Scientist: The target is a putative bacterial 3-methyladenine DNA glycosylase, or possibly one domain of it: MNLLSQDIFSLSTIDFAKRILGCSLIYENKEISLGGIITEVEAYTEEDPACHAYLGKKTKRNAPMFAKAGTIYMYMIYGMYYCLNIVTEEEGRGCAVLIRSIDPKYNIEIMQENRKLSSSKNISNGPGKLVQALSIPMSLNGQMFNESSLKILDAGGDVKEIESSSRIGIAKGKELPWRFVCRL

The starting design is a 65-residue minibinder: MKFLENFSKEELEKIKSVFLKHGIDKSDEEIDEALEGSSKEAKKQLKKFIKGDDEKIADFFIVLN

Computed backbone of the complex, before any changes:
């Protein structure tokens, strides 16, 4: 297994976001691997008004953001969807990368079933969708990527082009180009 | 129209009006396809938002997609 090196999690948030495009996100459950290739991410730093930890504000919800790089940060949105983030930068800094989309590759039929879809379209092309597809449990919140059932592999797809743009669904910080999308 | 079948004509008009104001210009079929697999809880939340929170109607689509 070609796990993403631990020192890569310690890159700056922006560099880390770009670096994990093309890597594989894998959830391992009972000898079954679900996952795919990361194709879209968003970066959030504590200097950024769109970040949960803006100006270092720490809450019960966002406490994992201040843990060491590689910490899993998950939260529920509107009581219905979960978003998956990777904590970045040194402990005490509230920075993270949101995974917004993966291209499904491992046990696609099971991911389709988890999503209750009648076709293989739109399995994991959104932040709420990918968490449903992989069936990632909230119990992983606060644990570590690569030291838990949730892994990032330094293998997957050949990244041809990375585009940056404004992040989706934010009210402030729209001028910051911290959404990164790749083509494989 | 599996997801959108859960909404009245009035509710659907509200959803699409809010979507359009937020740059989501999609047909009924496209919306239904994008929201396929949404849970019973997600549908309940959207019905709540229709009654009083236009921003969350748009966010519902954006956060999922």
């Amino acid at each position: 297994m070609n796990l993403l090196s631990q020192d890569i999690f310690s890159l700056s948030t922006i560099d880390f976001a770009k670096r994990i495009l093309g890597c594989s996100l894998i959830y391992e459950n009972k000898e079954i691997s679900l996952g795919g290739i990361i194709t879209e991410v968003e970066a959030y730093t504590e200097e950024d008004p769109a970040c949960h930890a803006y100006l270092g504000k720490k809450t019960k919800r966002n406490a994992p953001m201040f843990a060491k790089a590689g910490t899993i940060y998950m939260y529920m949105i509107y009581g219905m969807y979960y978003c998956l983030n990777i904590v970045t930068e040194e402990e005490g800094r509230g920075c993270a990368v949101l995974i917004r989309s993966i291209d499904p590759k491992y046990n696609i039929e099971i991911m389709q079933e988890n999503r209750k879809l009648s076709s293989s379209k739109n399995i994991s092309n959104g932040p709420g969708k990918l968490v449903q597809a992989l069936s990632i449990p909230m119990s992983l919140n606060g644990q570590m990527f690569n030291e838990s059932s949730l892994k990032i592999l330094d293998a997957g797809g050949d990244v041809k082009e990375i585009e940056s743009s404004s992040r989706i669904g934010i009210a402030k910080g729209k001028e910051l180009p911290w959404r990164f999308v790749c083509r494989l | 129209m599996k997801f959108l079948e859960n909404f009245s004509k009035e509710e659907l008009e509200k959803i699409k009006s809010v979507f359009l104001k937020h740059g989501i210009d999609k047909s009924d079929e496209e919306i239904d396809e994008a929201l396929e697999g949404s849970s019973k809880e997600a549908k309940k939340q959207l019905k709540k938002f229709i009654k009083g929170d236009d921003e969350k109607i748009a966010d519902f689509f954006i956060v999922l997609n």

Where does it sit?

Colleague: Its third and fourth helices lie against target Ile77, Tyr78, Met80 and Tyr81, while its second helix and the following loop meet a more polar patch including target Ser118, Lys121 and Lys129. These structures, and every verdict on whether binding rises, falls or holds, are computed rather than measured.

Scientist: What does Glu33Met/Glu36Asp/Gly37Leu do to the binder?

Colleague: It is predicted to be harmful. Originally, binder Glu33 forms a salt bridge with target Lys121, and binder Glu36 touches target Leu117 and hydrogen-bonds to Ser118. Methionine cannot form that bridge, and replacing glycine may restrict the loop, but the mutant has no reliable pose to confirm either idea.

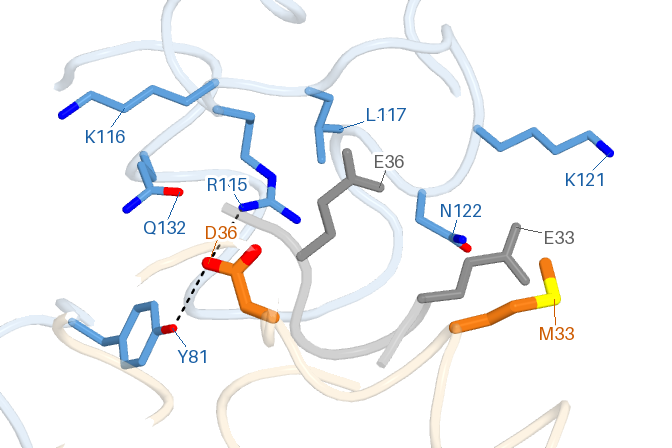
Glu36Asp and Glu33Met near target Leu117 and Lys121, with old side chains gray, new ones orange and target residues blue. These views use one predicted model apiece and draw its polar contacts as dashes; some don't hold up in repeat predictions, and the text doesn't count them.

Scientist: And Lys2Leu/Ala42Phe/Gln45Tyr?

Colleague: Computed binding goes down. Binder Lys2 only grazes the target, while Ala42 and Gln45, in the third helix, rest against target Met80. Two aromatic rings might crowd that spot, though the mutant's placement is uncertain.

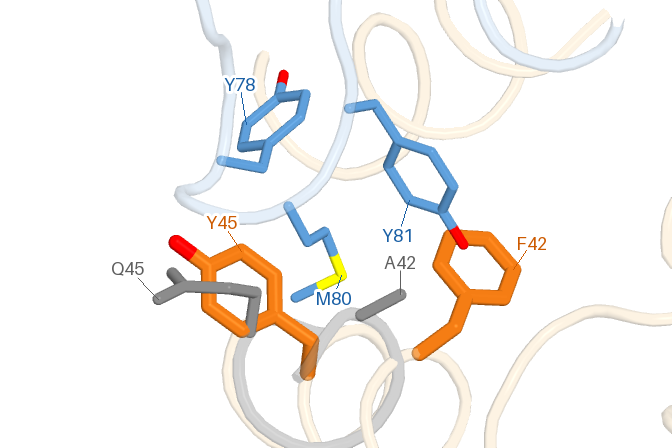
Gln45Tyr and Ala42Phe with target Tyr78, Met80 and Tyr81.

Scientist: What about Glu33Asp/Asn65Ala?

Colleague: It comes out behind in the prediction. The binder's terminal Asn65 hydrogen-bonds to target Lys129 and, through its backbone, to target Arg100. Losing its polar side chain may be the cost, but no dependable pose emerges. The starting design remains the baseline.

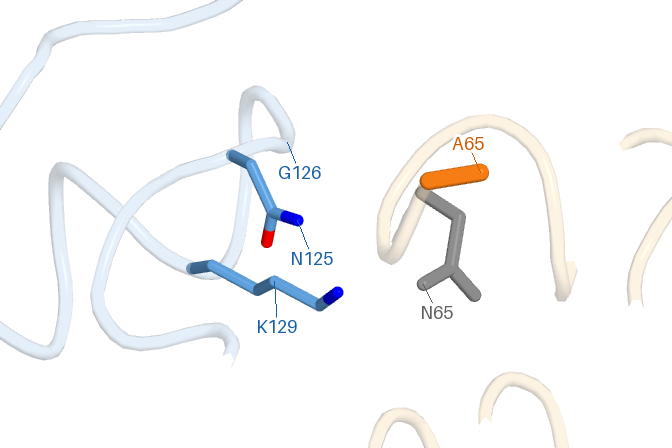
Asn65Ala with target Asn125, Gly126 and Lys129.

Scientist: How does Glu33Asp/Ile62Tyr fare?

Colleague: Predicted binding is greatly improved, and this becomes the baseline. Binder Asp33 keeps the salt bridge and adds a backbone hydrogen bond to target Asn122. Binder Tyr62, in the fourth helix, lies against target Ile168 and Gly169 as isoleucine did, perhaps covering that loop better with its flat ring. Binder Phe60 loses contact with target Tyr81. Neither mutation can take sole credit.

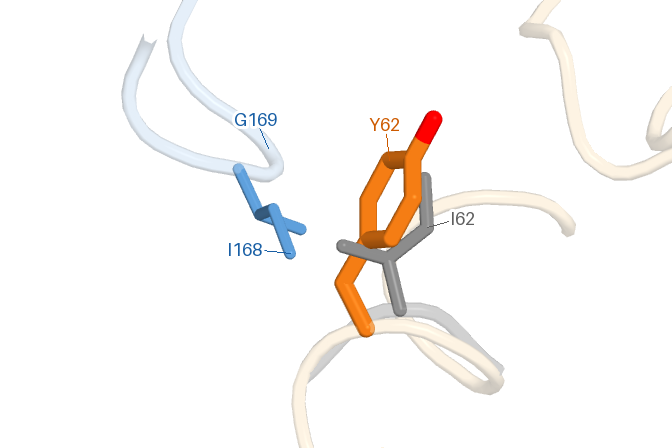
Ile62Tyr with target Ile168 and Gly169.

Scientist: What happens with Ala42Trp/Val63Met?

Colleague: Predicted binding is reduced. Binder Trp42 keeps alanine's contacts with target Met80 and Tyr81, hydrogen-bonds to the Met80 backbone and reaches target Gln132. Binder Met63 retains valine's contacts, while neighbouring Leu64 trades target Tyr81 for Gly128. The contacts don't readily explain the decline.

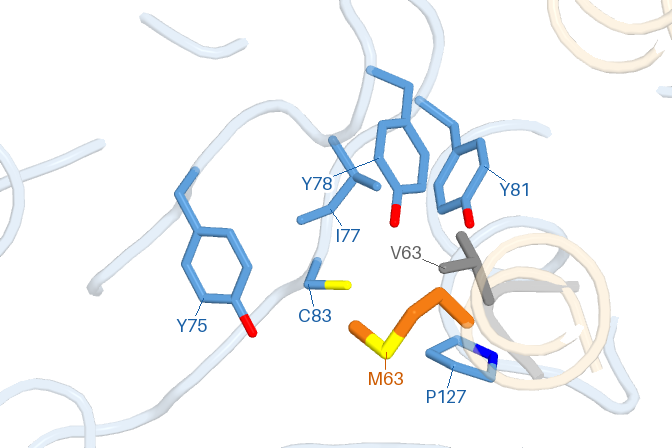
Val63Met with target Ile77, Tyr78 and Tyr81.

Scientist: And Glu36Asp/Val63Ile?

Colleague: Computed binding goes up, so both join the baseline. Binder Asp36 still meets target Leu117 and Ser118, adding a backbone hydrogen bond to Arg115. Binder Ile63 keeps valine's packing against target Ile77 and Tyr81 and its backbone bond to Gly128, and now reaches Tyr78. Binder Leu64 also gains target Gly128. Isoleucine's extra carbon may fill the site better, though either mutation could be responsible.

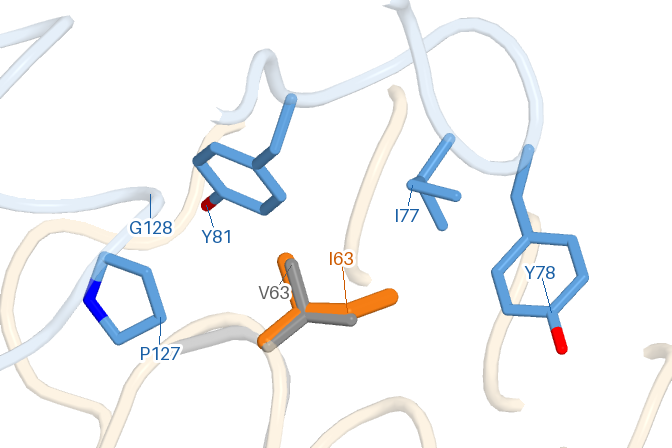
Val63Ile with target Ile77, Tyr78, Tyr81 and Gly128.

Scientist: What of Ala34Leu/Phe49Leu/Asp59His?

Colleague: It falls far behind in the prediction. Binder Leu49 and His59 preserve contact with target Tyr78, and the histidine adds Gly169. However, binder position 34 loses its backbone hydrogen bond to target Lys129, and Asp36 loses its own to target Arg115. Packing shifts elsewhere too. Bulkier Leu34 may displace the second helix and its loop.

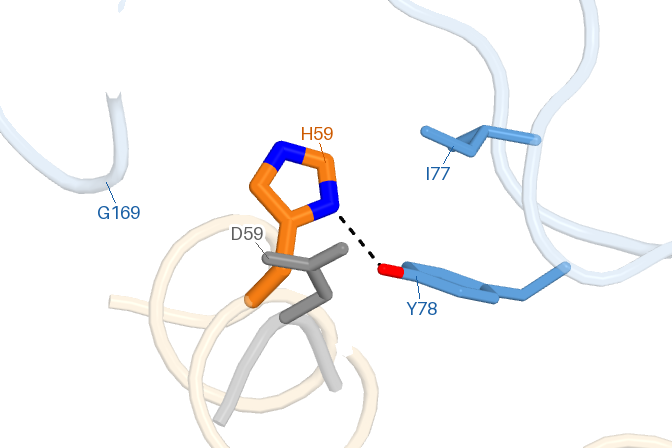
Asp59His with target Ile77, Tyr78 and Gly169.

Scientist: How about Gln45Phe/Lys56Glu/Tyr62Ile?

Colleague: It is predicted to be very harmful. In the baseline, these positions touch target Met80, Tyr78 and the Ile168 loop, respectively. The mutant cannot be placed reliably. Its decline is consistent with binder Tyr62 mattering, but the added ring or reversed charge could also contribute.

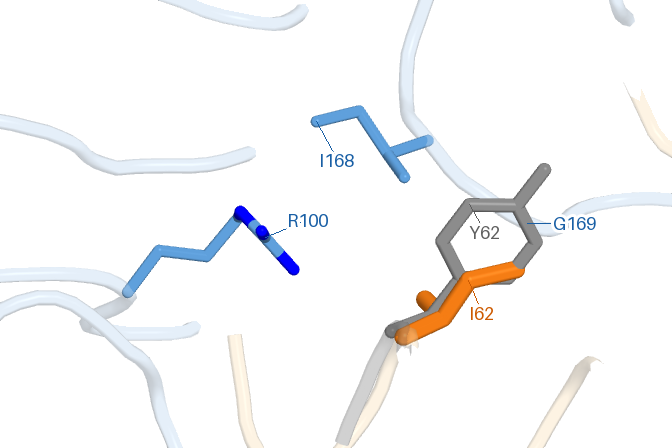
Tyr62Ile with target Arg100, Ile168 and Gly169.

Scientist: And Asp36Glu/Leu64Gln?

Colleague: Computed binding drops sharply, with no trustworthy pose. Binder Leu64 normally nestles against target Tyr81, Gly128 and Lys129, where polar glutamine probably fits poorly. Lengthening binder Asp36 may also disturb its backbone bond to target Arg115.

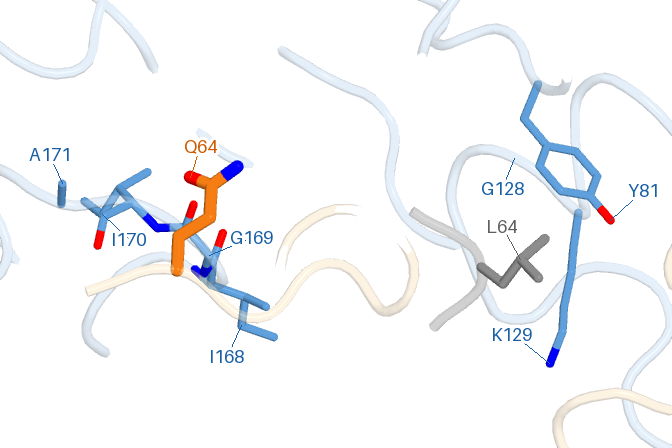
Leu64Gln, laid onto the baseline's pose, with target Tyr81, Gly128 and Lys129.

Scientist: What does Lys56Gln/Ile63Val/Leu64Met do?

Colleague: Predicted binding is greatly reduced. Binder Gln56 only brushes target Tyr78, where lysine packed, while binder Val63 keeps isoleucine's contacts. Binder Met64 loses target Gly128, and binder Phe60 loses target Met80. Leucine's branched shape may matter as well as its hydrophobicity, though this mutant doesn't isolate it.

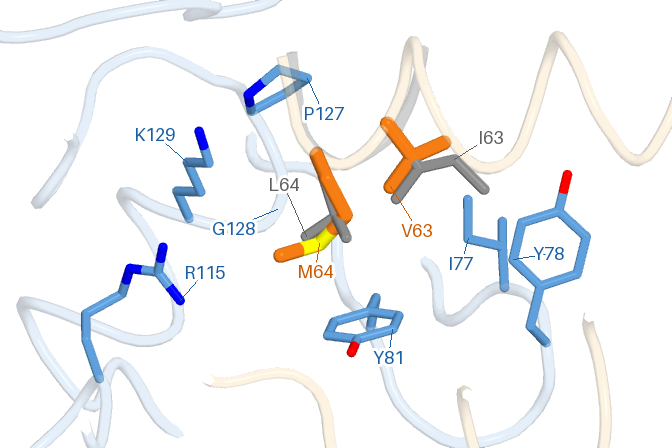
Ile63Val and Leu64Met with target Ile77, Tyr81, Gly128 and Lys129.

Scientist: And Asp25Asn/Ser38Gln/Gln45Lys?

Colleague: It comes out ahead in the prediction and becomes the baseline. In the binder's loop, Ser38 hardly reached target Tyr81, whereas the longer Gln38 packs against it and hydrogen-bonds to both it and target Gln132. Binder Lys45 stays against target Met80 and adds a hydrogen bond to the Tyr78 backbone. These bonds plausibly explain the gain, although nearby packing rearranges, with binder Ile63 losing target Tyr78. Binder position 25 has no lasting contact either way.

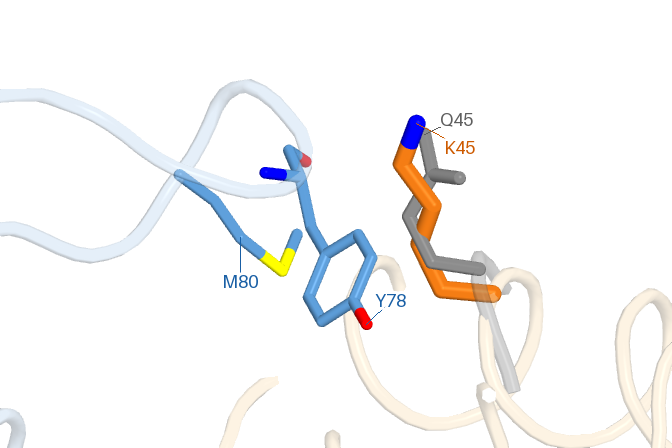
Gln45Lys with target Tyr78 and Met80.

Scientist: What about Ala42Ile/Ile63Asp/Leu64Glu?

Colleague: Computed binding goes far down, and the pose is unresolved. Binder Ile63 and Leu64 both lie against target Tyr81, and burying two carboxylates there is probably costly. Isoleucine at binder position 42 also adds bulk beside target Met80.

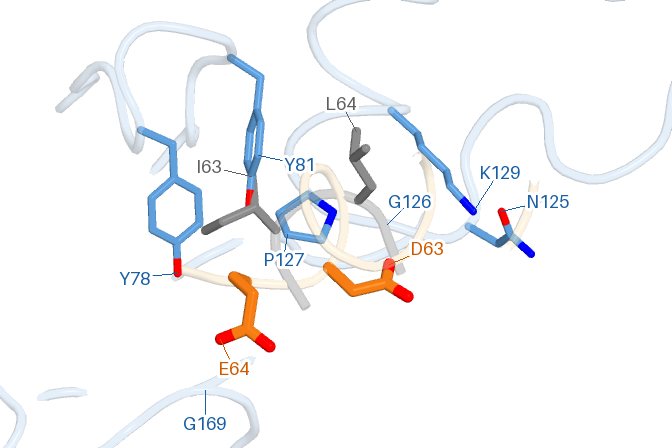
Ile63Asp and Leu64Glu with target Tyr78, Tyr81 and Lys129.

Scientist: How does Asp36Glu/Gln38Glu/Leu64Asn fare?

Colleague: It is far inferior by the score, without a credible pose. Glutamate at binder position 38 cannot donate hydrogen bonds to target Tyr81 or Gln132 as glutamine can, and Asn64 removes hydrophobic packing. Binder Asp36's link to target Arg115 may suffer too.

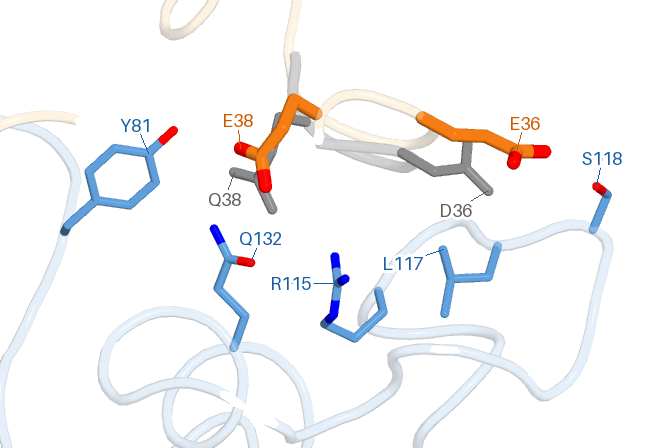
Gln38Glu and Asp36Glu, laid onto the baseline's pose, with target Tyr81, Arg115 and Gln132.

Scientist: And Asp36Trp/Asn65Thr?

Colleague: That pair is predicted to be strongly harmful. Tryptophan may be too large beside target Arg115 and Leu117, and threonine may not reach target Lys129 as asparagine does. With no settled pose, both ideas remain tentative.

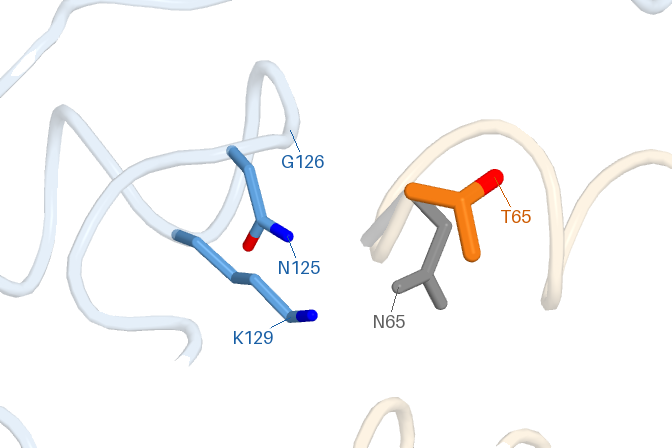
Asn65Thr with target Asn125, Gly126 and Lys129.

Scientist: What happens with Ile63Met/Leu64Thr?

Colleague: Predicted binding is much reduced, and placement is again uncertain. Flexible methionine may fit target Ile77 and Tyr81 less snugly than isoleucine, while small, polar threonine probably covers less of target Tyr81 and Gly128 than leucine.

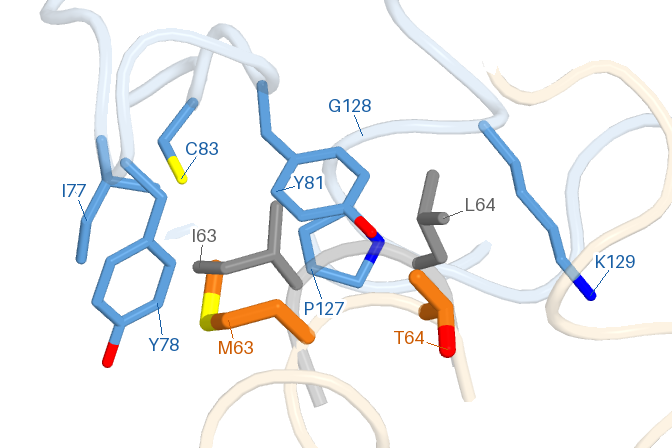
Ile63Met and Leu64Thr with target Ile77, Tyr81 and Gly128.

Scientist: Which design is best overall?

Colleague: The one carrying Asp25Asn/Glu33Asp/Glu36Asp/Ser38Gln/Gln45Lys/Ile62Tyr/Val63Ile, which is far ahead of the start in the prediction and has a confidently modelled interface: MKFLENFSKEELEKIKSVFLKHGINKSDEEIDDALDGQSKEAKKKLKKFIKGDDEKIADFFYILN

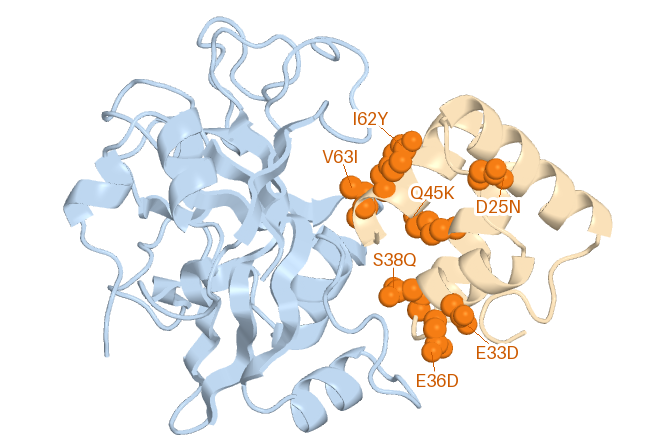
The final complex, with the target pale blue, the binder pale orange and side chains that differ from the start as orange spheres.

Scientist: So what does this target want from a binder?

Colleague: The predictions favor a hydrophobic fourth helix, with Phe60, Ile63 and Leu64 around target Tyr81, and Tyr62 against target Ile168 and Gly169. Binder Phe49, Lys56 and Asp59 surround target Tyr78, while small Ala42 and long Lys45 meet target Met80.

Around that core, they favor hydrogen bonds: binder Gln38 to target Tyr81 and Gln132, binder Asn65 to target Arg100 and Lys129, and the backbones of binder Asp33, Ala34 and Asp36 to target Asn122, Lys129 and Arg115, respectively.

Because the mutations come in groups, single-position rules are inferences. Still, the predictions argue against bulk at binder positions 34, 36 and 42, methionine or charge at 63, and replacing Leu64 or Asn65.